Engineer: The target is YciH, a bacterial stress response translation initiation inhibitor. The site spans helices and neighboring loops, and the binder is a nanobody.

Target sequence: MAKNSRLVYSSDTGRVPQPKKQAAAPTGDGIARVRREKKGRGGKTVTTISGLRLSAAELKTLASELKRKCGSGGSVVDGVIEIQGDKVDVVLAELAKRDYQAKRAGG

Starting binder: EVQLVESGGGLVQPGGSLTLSCAASGFTFSKYRMAWYRQAPGKKRELVAFIYRSGLANYMDSVKGRFTISRDNAKNSVYLQMNSLRAEDTAVYYCAAGLFGYPFDSWGQGTLVTVSS

Folding the sequences together gives this model.
Amino acid sequence: MAKNSRLVYSSDTGRVPQPKKQAAAPTGDGIARVRREKKGRGGKTVTTISGLRLSAAELKTLASELKRKCGSGGSVVDGVIEIQGDKVDVVLAELAKRDYQAKRAGG
Amino acid sequence: EVQLVESGGGLVQPGGSLTLSCAASGFTFSKYRMAWYRQAPGKKRELVAFIYRSGLANYMDSVKGRFTISRDNAKNSVYLQMNSLRAEDTAVYYCAAGLFGYPFDSWGQGTLVTVSS
């Protein structure tokens, strides 16, 4: 019997095994941290979202929703959603509509 | 002790429609995102659609335009309307629940949908 009876990722085969630990965002609390960053993009502004404990598929879907609402490009790398531009306020509002707890980080 | 009970599965012809239902109990329904996953024989379980407390819904590309997820918070129920069904939609469909910010980690027993001539 699986130890937690919970499915955390669809990448497992067959029975639901114990989930693997992924260390991309070790917050442990499921609260989104929304940060404006500049220097890591040759001076371009990006908005990052980390701290959610969603599956990879769920993060991809959320990233698509956020890109559409922000009208900008973006990607998901190692559990972090990146949206081009300074979109912190839009992202915080959209996360709140989806019942996520979120806070502004780095600012 | 989350309990999720799916119903509405069955045999349907290609191009047909089917509505799945999931009754939830044992938790505060309004604190959870609700989802439908499916698993075809020999394949990984995959997310089909999910819906937030507010009713805002999301779909994976493979079902956009054909499937509609909805929820009734007063009845603690979630639904999946499946239209334009294809053989590739044949799978066991699972209702799932997850607290916001966390993966979908509570599951029903599943209901079988077979799309065949």

Analyst: Numbering runs sequentially along each chain, without an antibody scheme. The site includes the target's acidic D29, E58 and D99, basic R53 and R98, and aromatic Y100. All structures and binding effects here are computed rather than measured, and may be mistaken.

Engineer: How would you describe the impact of Y102I, in the binder's CDR3?

Analyst: Negative, by prediction. The tyrosine rests against target D29, G30 and R53, whereas the mutant has no reliable placement. Isoleucine probably cannot replace the ring's broad surface.

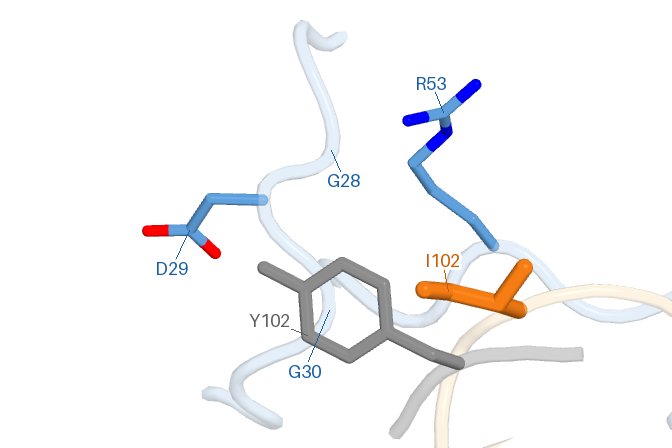
Y102I near target G28, D29, G30 and R53, with the old side chain gray, the new one orange and target residues blue. Dashes in these pictures mark polar contacts in a single prediction; some don't hold up in repeat predictions, and the text doesn't count them.

Engineer: With Y102R, does the binder become less sticky?

Analyst: Yes, far less sticky in the model. No dependable arrangement replaces the tyrosine's contacts. Arginine may suffer both from lacking the ring and from bringing positive charge near target R53.

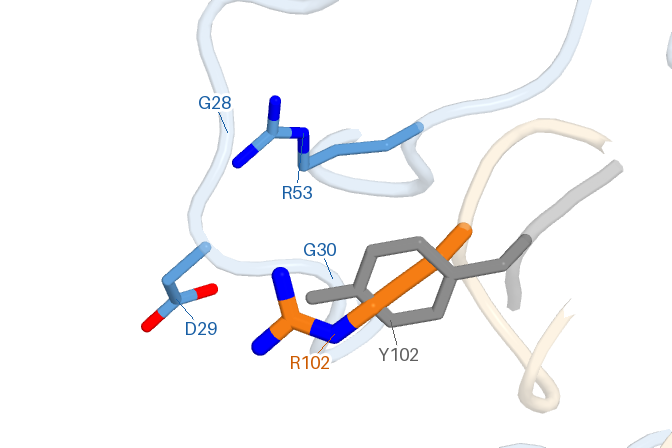
Y102R near target G28, D29, G30 and R53.

Engineer: Rate L56W, in CDR2, as a modification.

Analyst: Harmful, the prediction says. Leucine lies against target R98, and with tryptophan the binding geometry is uncertain, perhaps because of its bulk. The start remains the working design.

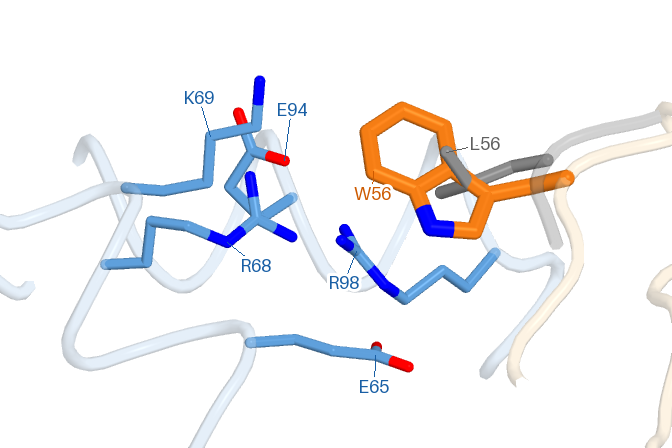
L56W near target E65, R68, K69, E94 and R98.

Engineer: Your verdict on F104D, in CDR3: a help, a hindrance, or neither?

Analyst: A predicted hindrance. Phenylalanine touches target E58 and hydrogen-bonds to it through the backbone. The mutant cannot be placed with confidence, plausibly because aspartate removes the ring and sets one acid beside another.

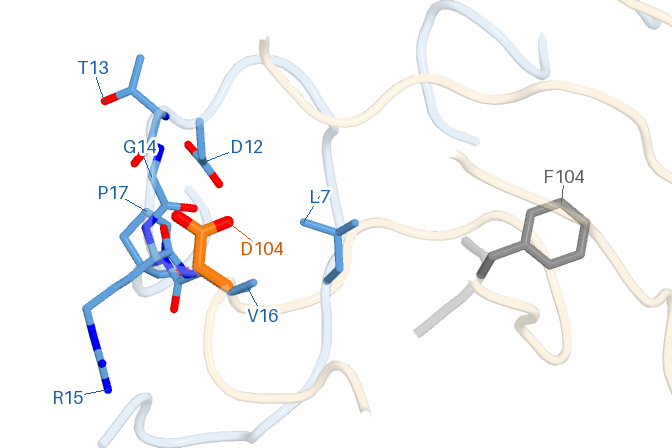
F104D laid onto the earlier design's pose, with target L7, D12, T13, G14, R15, V16 and P17.

Engineer: Consider F104Y. Does it raise, lower, or preserve binding?

Analyst: It raises predicted binding and enters the working design. Tyrosine still touches and hydrogen-bonds to target E58, and a ring bearing a hydroxyl may suit that acid better. The binder also shifts: its L47 meets target A57 and its F50 meets E58, while its N58 loses a hydrogen bond to target E65 and its F100 leaves target Q101.

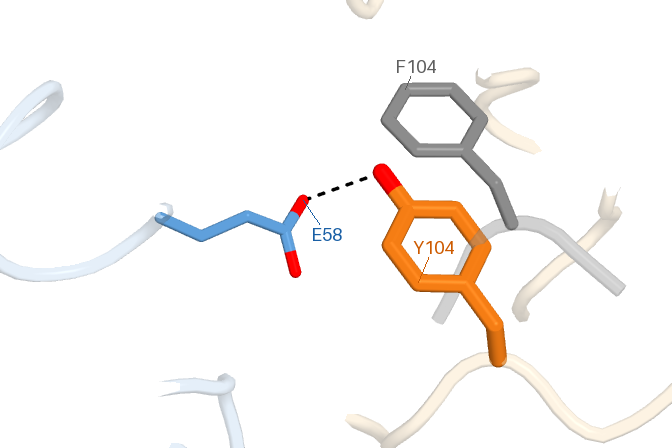
F104Y beside target E58.

Engineer: Could R33K, in CDR1, boost binding?

Analyst: No, it is expected to reduce binding. Lysine keeps arginine's salt bridge to target E58, but the binder moves. Charge alone seems insufficient, so arginine's reach or its flat guanidinium group may matter.

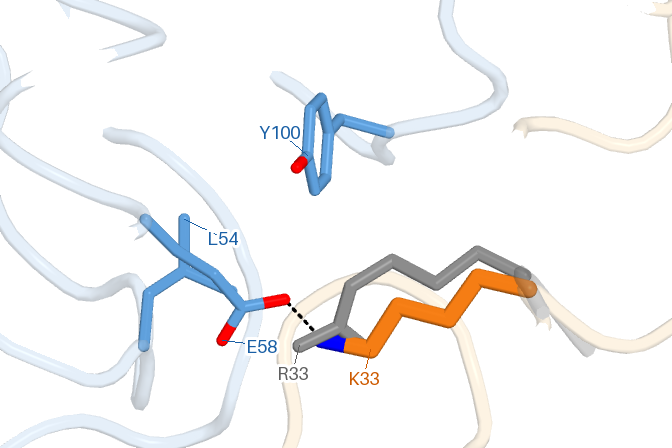
R33K near target L54, E58 and Y100.

Engineer: What is the impact of L56W now that the binder carries Y104?

Analyst: Strongly negative, as modelled. Leucine touches target R98, while tryptophan reaches both K97 and R98 with the binder repositioned. Accommodating the large ring may cost more than the added contact returns.

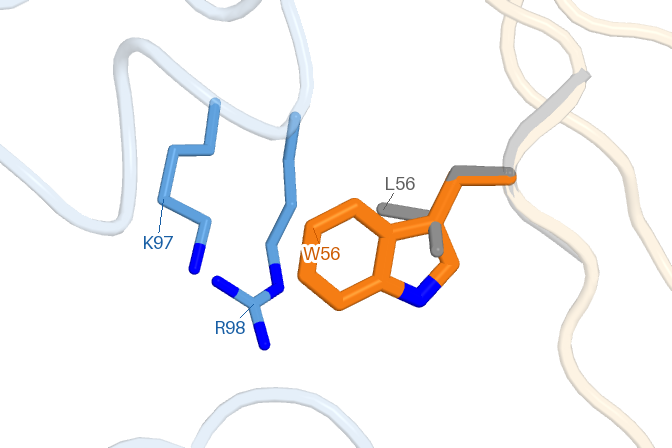
L56W near target K97 and R98, with the old binder laid onto the new pose.

Engineer: Does Y104H make the binder less sticky?

Analyst: Yes, much less, by prediction. Tyrosine's contact and hydrogen bond with target E58 give way to an uncertain complex. Histidine's smaller ring may be unable to supply both.

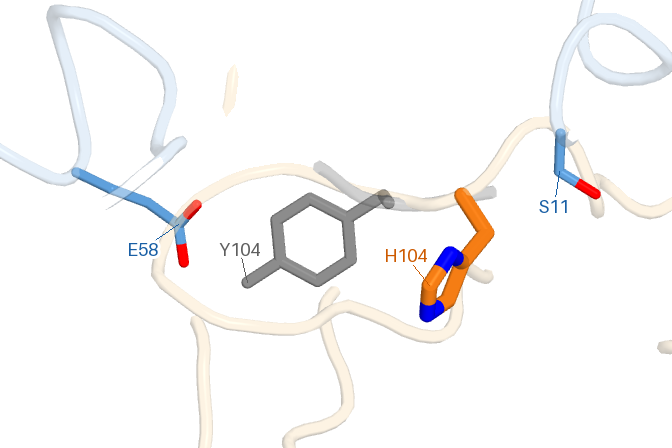
Y104H laid onto the earlier design's pose, with target S11 and E58.

Engineer: How do you rate Y104T?

Analyst: Very harmful in the model, with no convincing fit. Threonine has a hydroxyl but is probably too short to engage target E58 as tyrosine does.

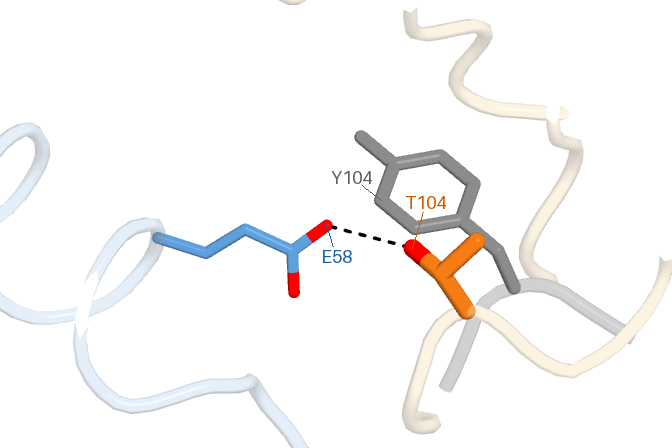
Y104T beside target E58.

Engineer: Is R33Y a help, a hindrance, or neither?

Analyst: A large predicted hindrance. Neutral tyrosine cannot form arginine's salt bridge with target E58, which may be why the mutant lacks a reliable placement.

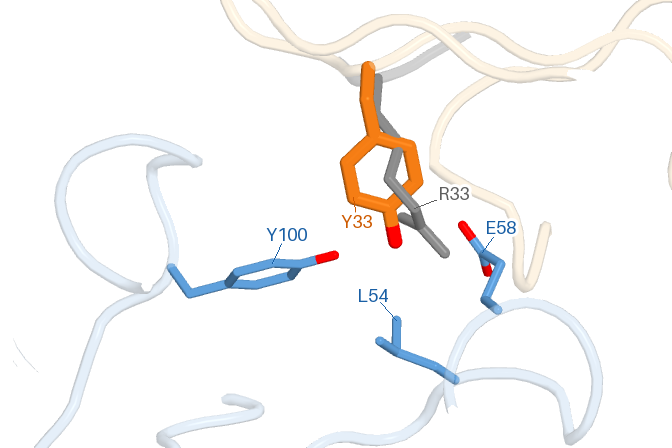
R33Y laid onto the earlier design's pose, with target L54, E58 and Y100.

Engineer: Consider Y52W, in CDR2. Does it raise, lower, or preserve binding?

Analyst: It lowers computed binding. Tyrosine sits against target R98 and Y100, hydrogen-bonding to the latter. Tryptophan touches both and adds target L54 and L62, but loses that bond. As the binder shifts, its L56 reaches target K97 and its K64 hydrogen-bonds to target S64. However, binder F50 leaves target T61, and target D99 loses both its salt bridge with binder R53 and its contact with binder F100. Those losses apparently outweigh the gains.

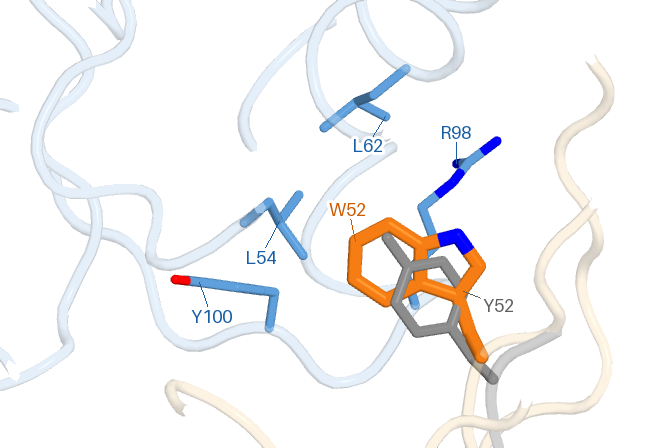
Y52W near target L54, L62, R98 and Y100, with the old binder laid onto the new pose.

Engineer: Could D105R, in CDR3, boost binding?

Analyst: No, predicted binding falls sharply, and the complex becomes uncertain. The aspartate has no consistent target contact, so contacts do not explain this result.

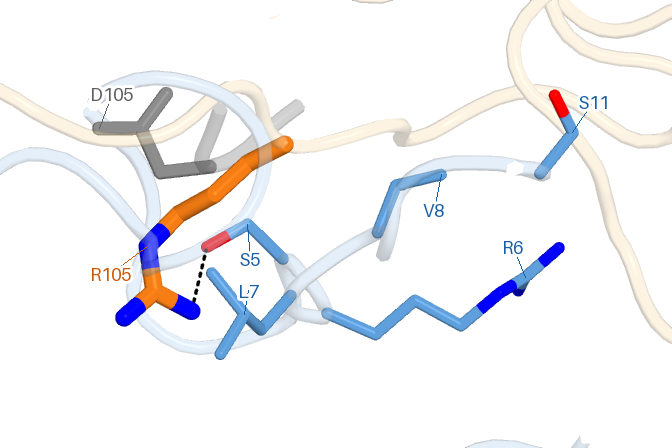
D105R near target S5, R6, L7, V8 and S11.

Engineer: How would you describe the impact of G101R, in the same loop?

Analyst: Strongly negative, by prediction. Glycine shares a backbone-to-backbone hydrogen bond with target R53, and the mutant has no trustworthy fit. Such a close approach may leave no room for a side chain.

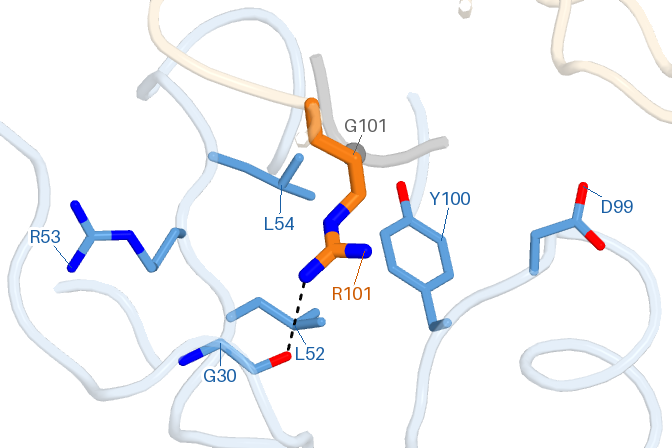
G101R near target G30, L52, R53, L54, D99 and Y100.

Engineer: With L56I, does the binder become less sticky?

Analyst: No, it is predicted to become stickier, and the mutation joins Y104 in the working design. Isoleucine keeps target R98 and adds K97, though binder L47 leaves target A57. Its compact, branched shape may fit the hydrocarbon stems of those basic residues without the displacement seen with tryptophan.

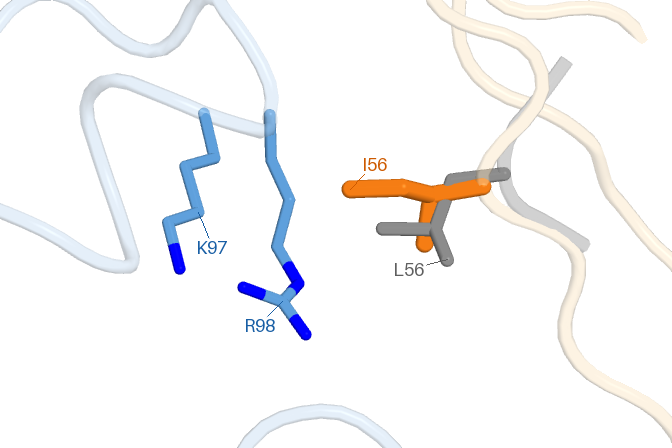
L56I beside target K97 and R98.

Engineer: Rate Y102N as a modification.

Analyst: Very harmful, as computed. In the working design, tyrosine touches target D29, G30 and R53 and hydrogen-bonds to the D29 backbone. Asparagine, probably too short, holds no lasting contact. The binder shifts, and its L47 returns to target A57.

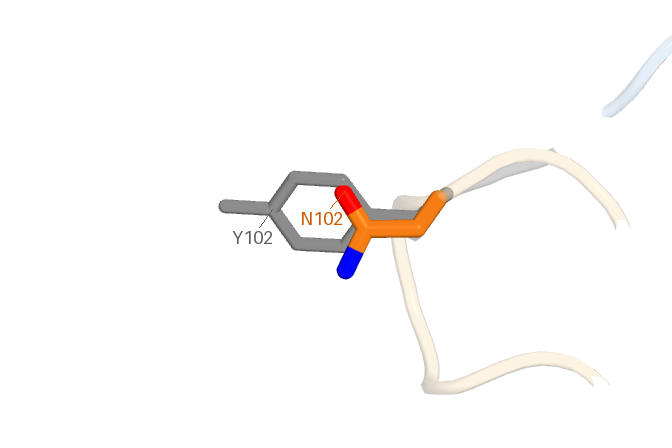
Y102N with the old binder laid onto the new pose and no target residue close enough to draw.

Engineer: Your verdict on R33N: help, hindrance, or neither?

Analyst: A major hindrance in the model, leaving the binder's position unresolved. Short, neutral asparagine cannot replace the salt bridge to target E58, which likely accounts for the drop.

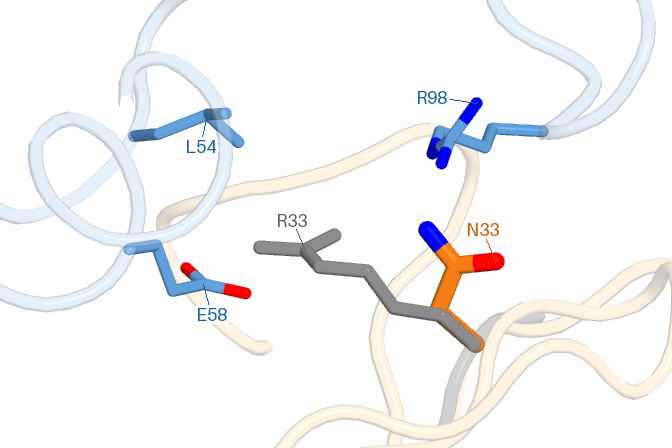
R33N laid onto the earlier design's pose, with target L54, E58 and R98.

Engineer: Consider F100P, in CDR3. Does it raise, lower, or preserve binding?

Analyst: It raises predicted binding and is kept in the working design. Proline touches target D99 and Y100 as phenylalanine does, while binder Y102 loses contact with target R53. Contacts therefore do not explain the gain, though proline might stiffen the loop in a useful shape.

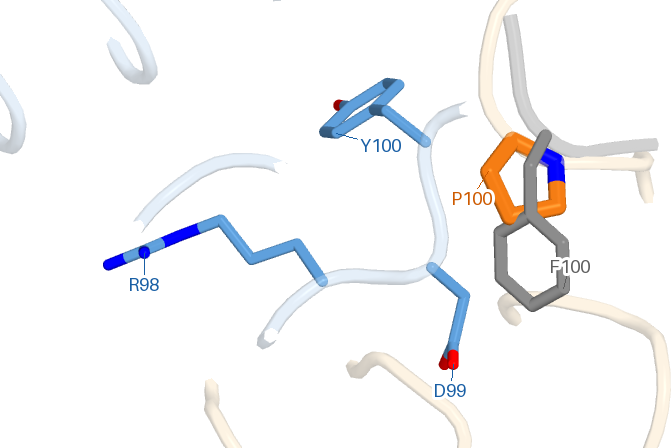
F100P near target R98, D99 and Y100.

Engineer: Could G101F boost binding?

Analyst: No, it is expected to reduce binding greatly. Glycine's backbone bond to target R53 gives way to an ill-defined complex. As with arginine, a bulky side chain may crowd the target or distort the loop.

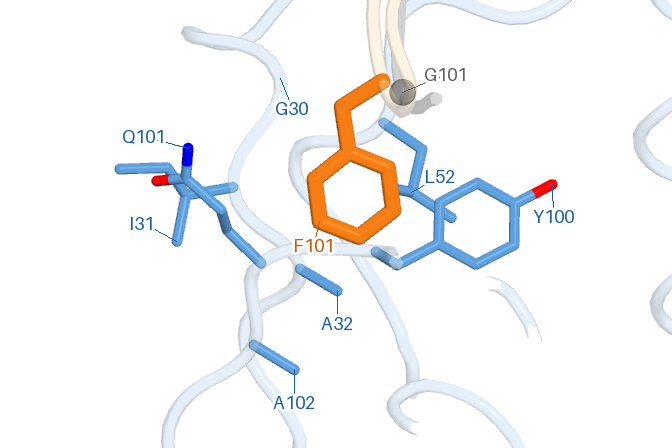
G101F laid onto the earlier design's pose, with target G30, I31, A32, L52, Y100, Q101 and A102.

Engineer: Which design ranks highest overall?

Analyst: The one combining L56I, F100P and F104Y. It is predicted to bind far better than the start, with a confidently modelled interface.

Its sequence: EVQLVESGGGLVQPGGSLTLSCAASGFTFSKYRMAWYRQAPGKKRELVAFIYRSGIANYMDSVKGRFTISRDNAKNSVYLQMNSLRAEDTAVYYCAAGLPGYPYDSWGQGTLVTVSS

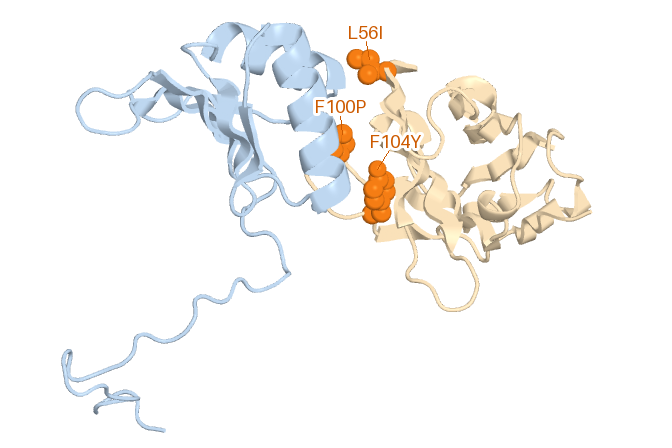
The whole final complex, with the target pale blue, the binder pale orange and the side chains changed by L56I, F100P and F104Y as orange spheres.

Engineer: What does this target want from a binder?

Analyst: The predictions favor holding target E58 with an arginine at binder position 33 and a tyrosine at 104, with binder F50 alongside. In CDR3 they also favor proline at 100, glycine at 101 for the backbone bond to target R53, and tyrosine at 102 against target D29 and G30. In CDR2 they favor tyrosine at 52, bonded to target Y100, and isoleucine at 56, against target K97 and R98. Binder R53 forms a salt bridge with target D99, though no mutant tests it directly.

They disfavor tryptophan at binder positions 52 and 56, bulk at 101, smaller or nonaromatic replacements at 102 and 104, and arginine at 105. They also advise against giving up the arginine at 33, even for lysine.